User: The target is a glyoxalase from Mycolicibacterium.

Target sequence: MSVRIEQIRLVTYRWEAMQRWWSALLNVDFTPVGARTAIAEGPSLCVVLEHSPITMNASSEVAGIATITVSASSVVTASATVDRLSAVGSAPLRATDDLSGIRVWFRDPDGCDVAIRLPFYPAVSNPLNTEVDPLHILDLLRTATPPEDGSNTFERRPPWQPRIRPQR

Starting minibinder: SGAQAKFAEETAEKLNKAIEEGDKEKARIVKYDAEFFLKYLRASGKDTEDVRKAKAIYEQLLELYKEVYGE

Modelled complex:
């Protein structure tokens, strides 16, 4: 049994931009929970944004957190998330394929690097962190979101056994 | 077997389960995952036994989807 991160709290003076960006990533709207606090409760991660007082930019050294990685449960989910981030003006900075999986990297409005890990487990490269073409990854993701077509004929099929043989 | 082949087997099991449950939407999601994984592995140029087995499993998975749903 292990622990997991369920909530993070981010302090920002870029109140509206951070709400839009993290809402796009999590696909959840922020709800006010105080005069300077809002929360977005995703199914796996809760983000609390705290609005910093505006006098001189309090240097928020986000010391100790260089990056955040979130996992997409499917290629469809990853593609939809990338589209939502694009809609708020955020494009991928880079992509990597390593022992941590295939990750597409973004930067939030405060400059924190945030990656979306695709549901493709093993790295092709080992043990070096290998950069890959983010446009190639985006092209692959987009093939996973074809328009739904309601013209399919309904068919009843009996249960059947898989024909895929593991390890030959 | 290696990690790529094991992951491909797990993906195929998700498809089998979705079909058994009659959940076409779940099956479609797995199909798109497999299409991405196969295309990515083909583009990688990697030709290990592990990768070859994984590609074969994804190909069989996609053929199975097509046989069941006619797509």
């Amino acid at each position: 049994m292990s622990v997991r991160i369920e909530q993070i709290r981010l302090v920002t003076y870029r109140w509206e931009a951070m709400q839009r960006w993290w809402s796009a990533l999590l696909n959840v709207d922020f709800t006010p929970v105080g005069a300077r606090t809002a929360i977005a409760e995703g199914p796996s991660l809760c983000v609390v944004l705290e609005h910093s007082p505006i006098t001189m930019n309090a240097s928020s050294e986000v010391a100790g957190i260089a990056t955040i990685t979130v996992s997409a449960s499917s290629v469809v989910t990853a593609s939809a998330t990338v589209d939502r981030l694009s809609a708020v003006g955020s494009a991928p900075l880079r992509a990597t394929d390593d022992l941590s999986g295939i990750r597409v990297w973004f930067r939030d409005p405060d400059g924190c690097d945030v990656a979306i890990r695709l549901p493709f487990y093993p790295a092709v490269s080992n043990p070096l962190n290998t950069e890959v073409d983010p446009l190639h990854i985006l092209d692959l993701l987009r093939t996973a979101t074809p328009p739904e077509d309601g013209s399919n004929t309904f068919e009843r099929r009996p249960p059947w056994q898989p024909r895929i043989r593991p390890q030959r | 077997s290696g990690a790529q082949a094991k992951f491909a087997e797990e993906t195929a099991e998700k498809l089998n389960k979705a079909i058994e449950e009659g959940d076409k939407e779940k099956a479609r999601i797995v199909k798109y995952d497999a299409e991405f994984f196969l295309k990515y592995l083909r583009a990688s140029g990697k030709d290990t036994e592990d990768v070859r087995k994984a590609k074969a499993i994804y190909e069989q998975l996609l053929e199975l989807y097509k046989e069941v749903y006619g797509e």

Advisor: Every structure and binding outcome here is a computed prediction, not a measurement.

User: What does Gln4Asn do in the binder's first helix?

Advisor: It gives a better predicted binder and becomes the parent sequence. Gln4 hydrogen-bonds to the backbone of target Pro122, whereas the shorter Asn4 only grazes Tyr121 in a shifted pose. These contacts don't explain the gain.

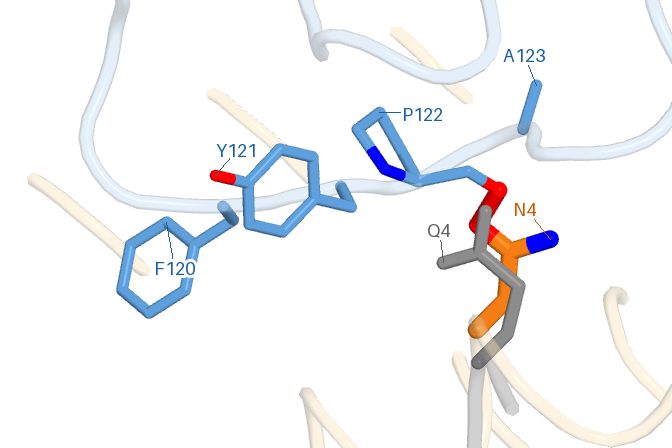
Gln4Asn near target Tyr121 and Pro122, with the old side chain gray, the new one orange and target residues blue. Dashes in these pictures mark polar contacts in a single prediction; the discussion ignores those that don't recur across predictions.

User: And Glu25Ile, in the second helix?

Advisor: The modelled interaction gets weaker. Neither side chain holds a steady contact with the target, so the cause is unclear.

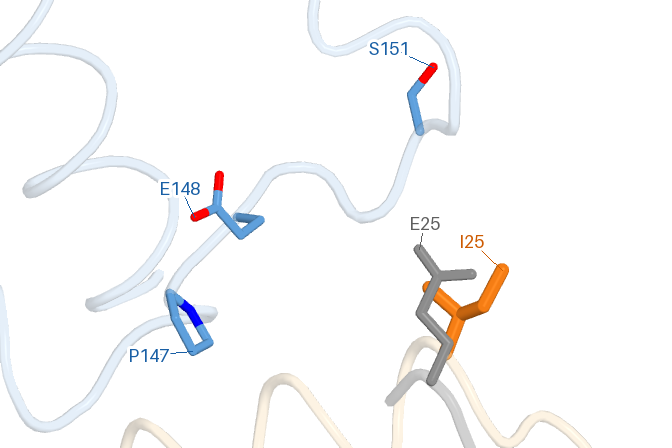
Glu25Ile with target Pro147, Glu148 and Ser151.

User: How does Phe37Leu compare with the parent sequence?

Advisor: Predicted binding is about the same, and Phe37 stays. Leucine rests against target Phe120 as the ring does, suggesting that this second-helix position needn't be aromatic. The pose moves, bringing binder Phe36 onto Phe120 and binder Asn16 onto target Ile164.

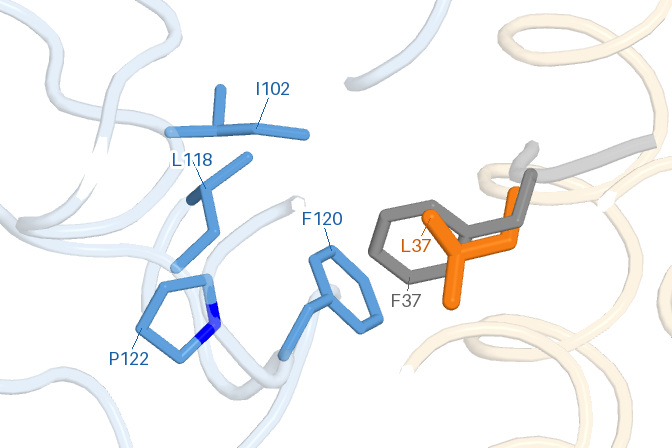
Phe37Leu with target Leu118, Phe120 and Pro122.

User: What about Tyr40Gly, further along that helix?

Advisor: This mutant is expected to be a far weaker binder. Tyr40 hydrogen-bonds to target Asp97 and lies against Ile102, Ile137 and Leu140, pairing a polar tip with a ring suited to hydrophobic neighbours. Glycine offers neither, and no reliable pose emerges.

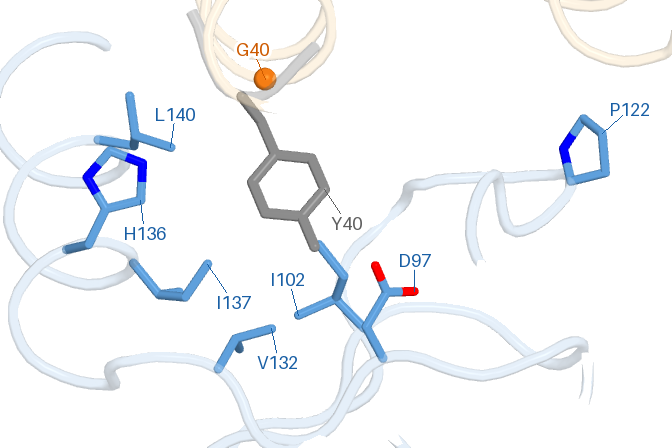
Tyr40Gly with target Asp97, Ile102, Ile137 and Leu140.

User: And Tyr40Ala?

Advisor: It also underperforms badly in silico, with its placement uncertain. Alanine favors helices, so the missing tyrosine side chain is a likelier cause than glycine's flexibility.

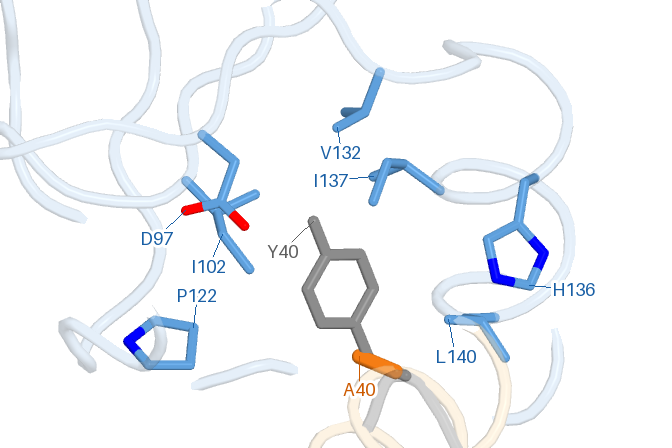
Tyr40Ala laid onto the parent pose, with target Asp97, Ile102 and Leu140.

User: What happens with Ala3Tyr, in the first helix?

Advisor: The modelled interaction is essentially unchanged, so the substitution isn't kept. Ala3 just brushes target Tyr121, while tyrosine settles against both Tyr121 and Val124. Extra contact here brings no evident benefit.

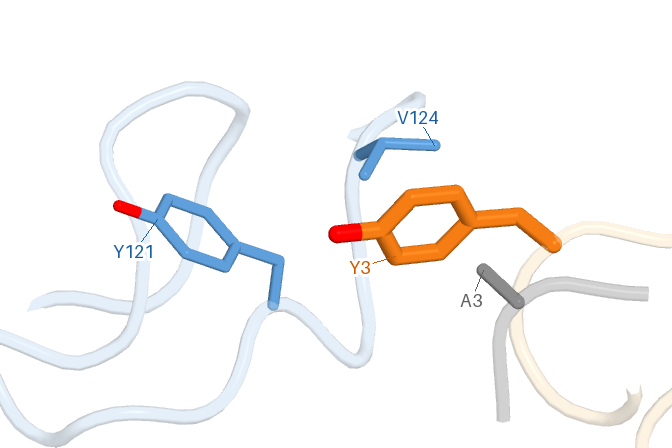
Ala3Tyr with target Tyr121 and Val124.

User: How does Glu20Arg+Arg28Leu fare?

Advisor: It performs much like the parent sequence in silico and is set aside. Neither position, in the first and second helices respectively, engages the target steadily before or after. The pose shifts and binder Asp33 stops packing against target Val75, at no apparent net cost.

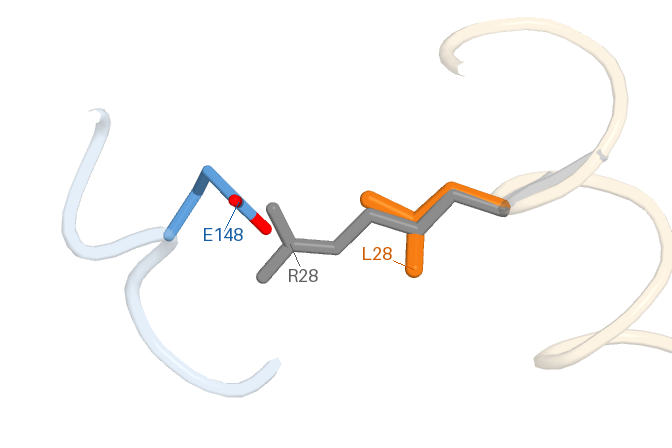
Arg28Leu with target Glu148, the old binder laid onto the new pose.

User: What does Ile19Asp+Lys24Glu do?

Advisor: It makes a poorer predicted binder. Lys24, in the second helix, forms a salt bridge with target Glu155, whereas glutamate merely skims target Arg157. Binder Tyr69 meets Arg157 in the altered pose. Losing the charge pair may matter, but so may Ile19Asp, although position 19 has no steady target contact either way.

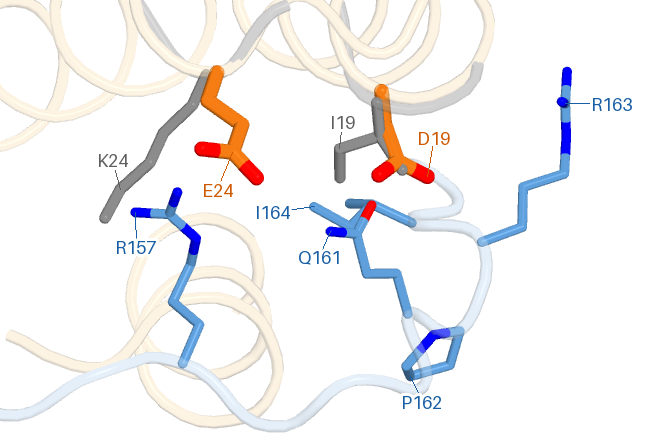
Ile19Asp+Lys24Glu with target Arg157, Arg163 and Ile164, the old binder laid onto the new pose.

User: And Lys14Leu, in the first helix?

Advisor: Expect a weaker binder. The pose changes, but neither lysine nor leucine makes lasting contact with the target, leaving the loss unexplained.

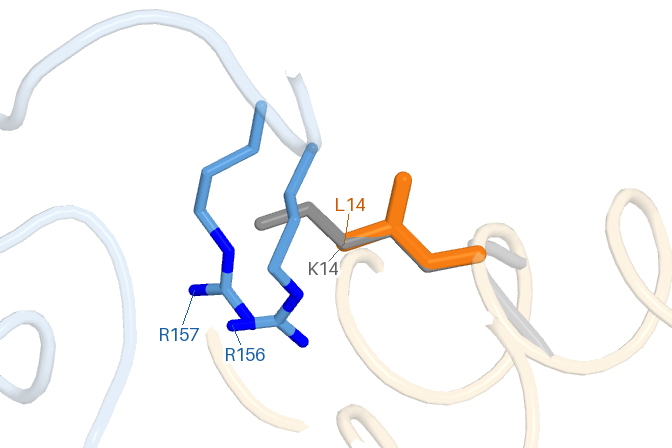
Lys14Leu with target Arg156 and Arg157, the old binder laid onto the new pose.

User: What about Phe7Tyr+Ile29Met+Tyr32Trp?

Advisor: The modelled interaction gets much weaker. In the parent sequence, Phe7 packs against target Phe120 and Tyr121, Ile29 grazes Ser74 and Val76, and Tyr32 covers Val76, Ala144 and Thr145. The mutant has no dependable pose. Larger rings might crowd these surfaces, but no single substitution can be blamed.

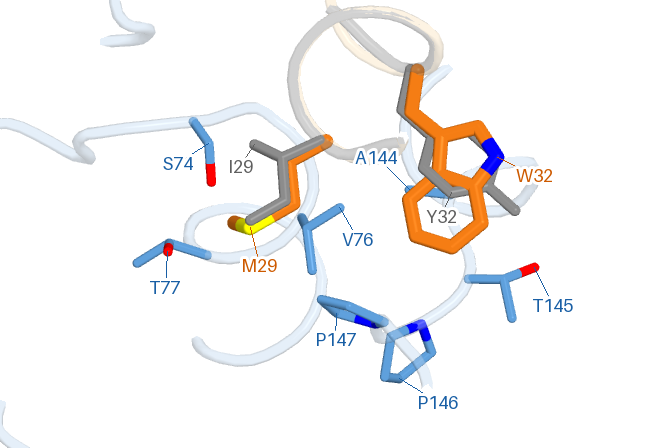
Ile29Met+Tyr32Trp laid onto the parent pose, with target Ser74, Val76, Ala144 and Thr145.

User: How does Glu25Leu+Tyr40Lys turn out?

Advisor: It is a far poorer predicted binder and cannot be placed with confidence. Lysine could in principle pair with target Asp97, but it lacks the ring that fits against Ile102 and Leu140. Glu25Leu may contribute too: Glu25 has no steady target contact, yet isoleucine there is also unfavorable.

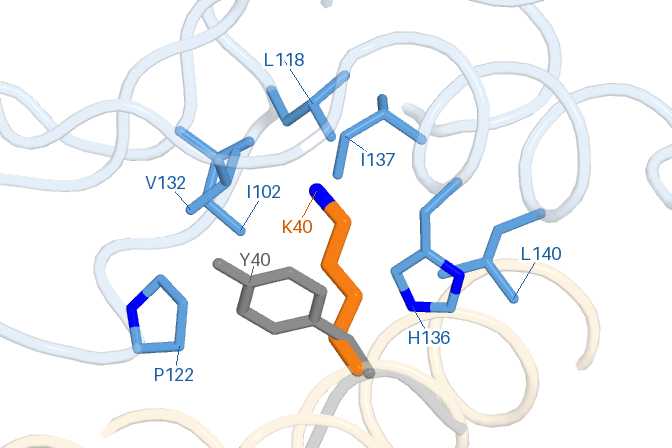
Tyr40Lys laid onto the parent pose, with target Ile102, Ile137 and Leu140.

User: And Phe37Gly+Ala43Ser, both in the second helix?

Advisor: This mutant outperforms the parent sequence in silico and replaces it. Ala43 hardly reaches target His136, whereas serine's hydroxyl hydrogen-bonds to it. Gly37 gives up most of the contact with target Phe120, but binder Phe36 takes up packing there as the pose shifts, and binder Asp33 eases off target Val75. The new bond or the repacking could explain the gain, and neither substitution is tested alone.

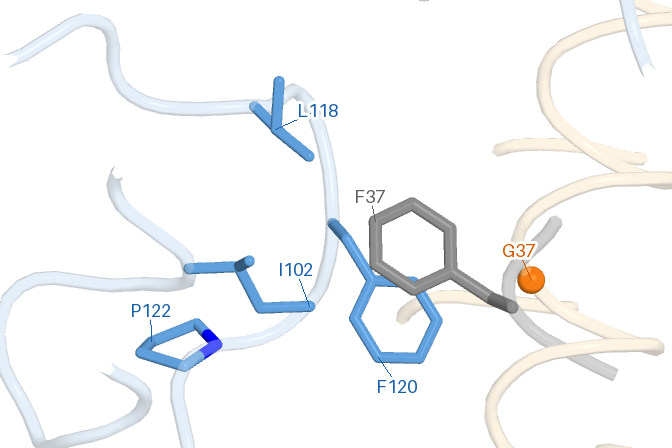
Phe37Gly with target Leu118, Phe120 and Pro122.

User: What comes of Phe7Tyr+Glu35Trp+Tyr40Val?

Advisor: A much weaker binder is expected. Tyr7 keeps the packing on target Pro119, Phe120 and Tyr121 and adds a hydrogen bond to the Pro119 backbone. Glu35 only brushes target Ala144, while Trp35 spreads over Leu140, Thr143 and Ala144. Binder Asn4 also reaches target Ala123. However, Val40 loses target Asp97, Ile137 and Leu140, which probably outweighs the additions.

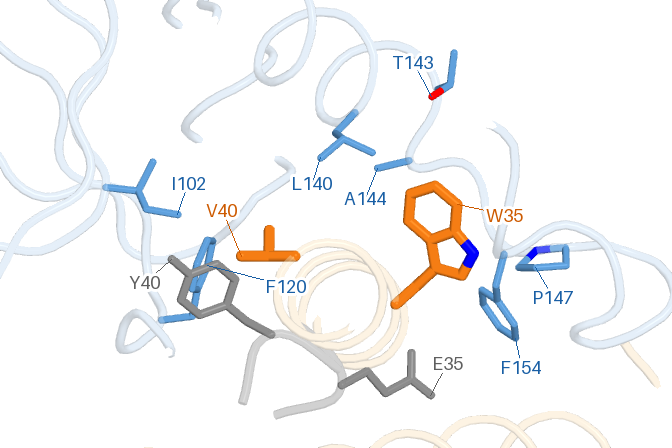
Glu35Trp+Tyr40Val with target Ile102, Phe120, Leu140, Thr143 and Ala144.

User: And Phe7Leu+Tyr40Gln+Leu41Phe?

Advisor: Modelled binding weakens sharply. Leu7 loses target Pro119, and position 41 trades target Phe120 for Ala123, which binder Val51 also meets in the new pose. Gln40 still touches target Ile102 and Leu140 but, despite its polar tip, makes no hydrogen bond to Asp97. Losing tyrosine is again the likeliest cause, though it isn't isolated.

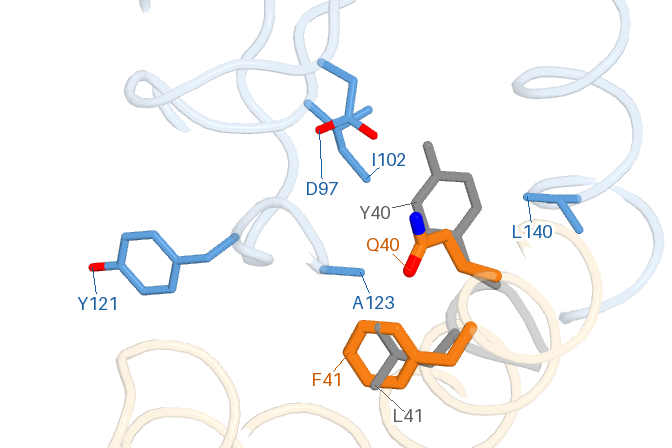
Tyr40Gln+Leu41Phe with target Asp97, Ile102, Ala123 and Leu140, the old binder laid onto the new pose.

User: What does Phe36Met do, in the second helix?

Advisor: It underperforms by a wide margin in silico. Phe36 sits among target Val75, Ile102, Leu118, Phe120, Leu140 and Leu141. Methionine loses Ile102 and Leu118, although binder Asp33 regains target Val75 as the pose moves. This hydrophobic pocket seems to need a broad, rigid ring more than a flexible chain.

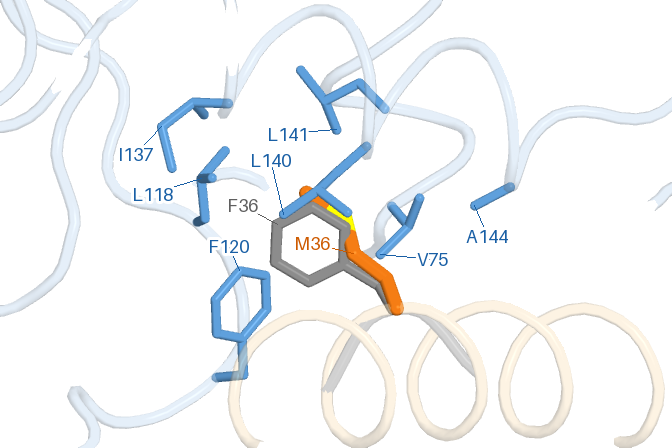
Phe36Met with target Val75, Leu118, Phe120, Leu140 and Leu141, the old binder laid onto the new pose.

User: How about Ile29Asp+Lys39Leu+Lys46Val?

Advisor: The modelled interaction gets stronger, making this the parent sequence. Lys39 lies on target Leu140 and hydrogen-bonds to Thr143, whereas Leu39 packs against Thr143 and Ala144. In the loop, Lys46 has no steady partner, but Val46 meets target Ala123 and Val124. Position 29 stays at the fringe, near target Val76. Binder Glu35 takes over target Ala144 from binder Tyr32, and binder Tyr40 gains target Pro122. Nonpolar side chains plausibly suit these small hydrophobic patches better than lysines, though the credit can't be divided.

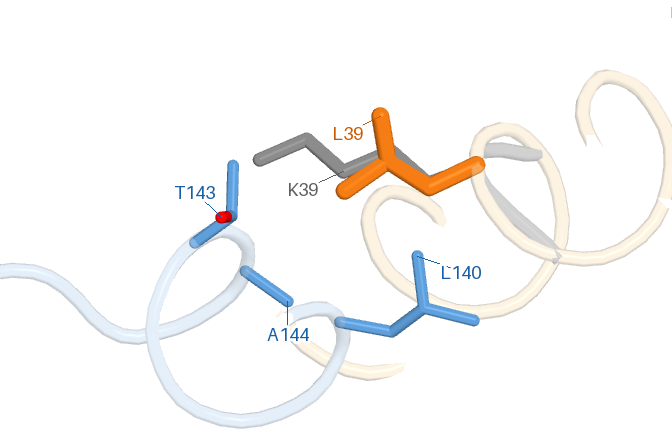
Lys39Leu with target Leu140, Thr143 and Ala144, the old binder laid onto the new pose.

User: What happens with Asp33Leu+Tyr40Met?

Advisor: The result is a far poorer predicted binder, without a trustworthy pose. Asp33 hydrogen-bonds to the backbone of target Val75, and Tyr40 now bonds to both target Asp97 and the Ala123 backbone. The nonpolar replacements are ill suited to those roles, so either could contribute.

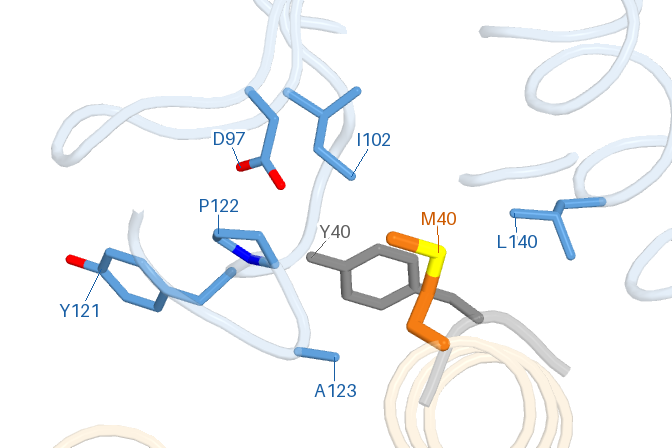
Tyr40Met with target Asp97, Ile102, Pro122, Ala123 and Leu140.

User: And Phe36Leu+Tyr40Leu?

Advisor: This mutant is expected to bind far more weakly, and its position is unresolved. Leucines stay hydrophobic but probably cannot fill the space the rings occupy around target Leu118, Ile102 and Leu140, and Leu40 has no hydroxyl for Asp97.

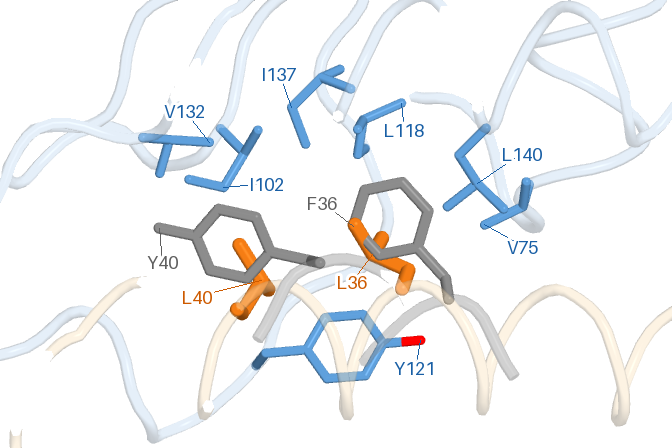
Phe36Leu+Tyr40Leu with target Val75, Ile102, Leu118 and Leu140.

User: Which design is best overall?

Advisor: The one carrying Gln4Asn+Ile29Asp+Phe37Gly+Lys39Leu+Ala43Ser+Lys46Val. It is a far better predicted binder than the start, with a confidently modelled interface.

Its sequence: SGANAKFAEETAEKLNKAIEEGDKEKARDVKYDAEFGLLYLRSSGVDTEDVRKAKAIYEQLLELYKEVYGE

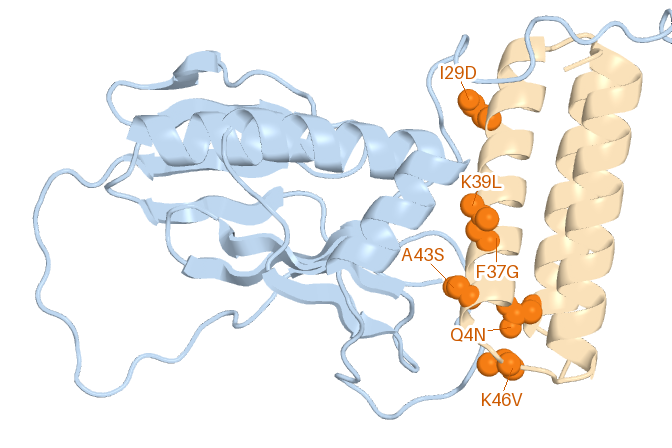
The whole final complex, with the target pale blue, the binder pale orange and side chains that differ from the start as orange spheres.

User: What does this target want from a binder?

Advisor: The predictions favor two aromatic anchors on the binder's second helix: Phe36 in the hydrophobic pocket around target Val75, Leu118 and Leu141, and Tyr40 against target Ile102 and Leu140, hydrogen-bonded to Asp97. Every mutant replacing either does far worse in silico, even with added contacts elsewhere.

Around them, the best design puts Phe7 on target Phe120 and Tyr121, Tyr32 on target Val76, and Asp33 and Asn4 on the backbones of target Val75 and Pro122, respectively. The predictions also favor a small hydrogen-bonding side chain at binder position 43 for target His136, and nonpolar ones at 39 and 46, though these are supported only in combination. Position 37 needs no ring.

Avoid replacing the anchors, and be wary of hydrophobic substitutions at binder positions 14 and 25, where predicted binding falls even without steady target contact.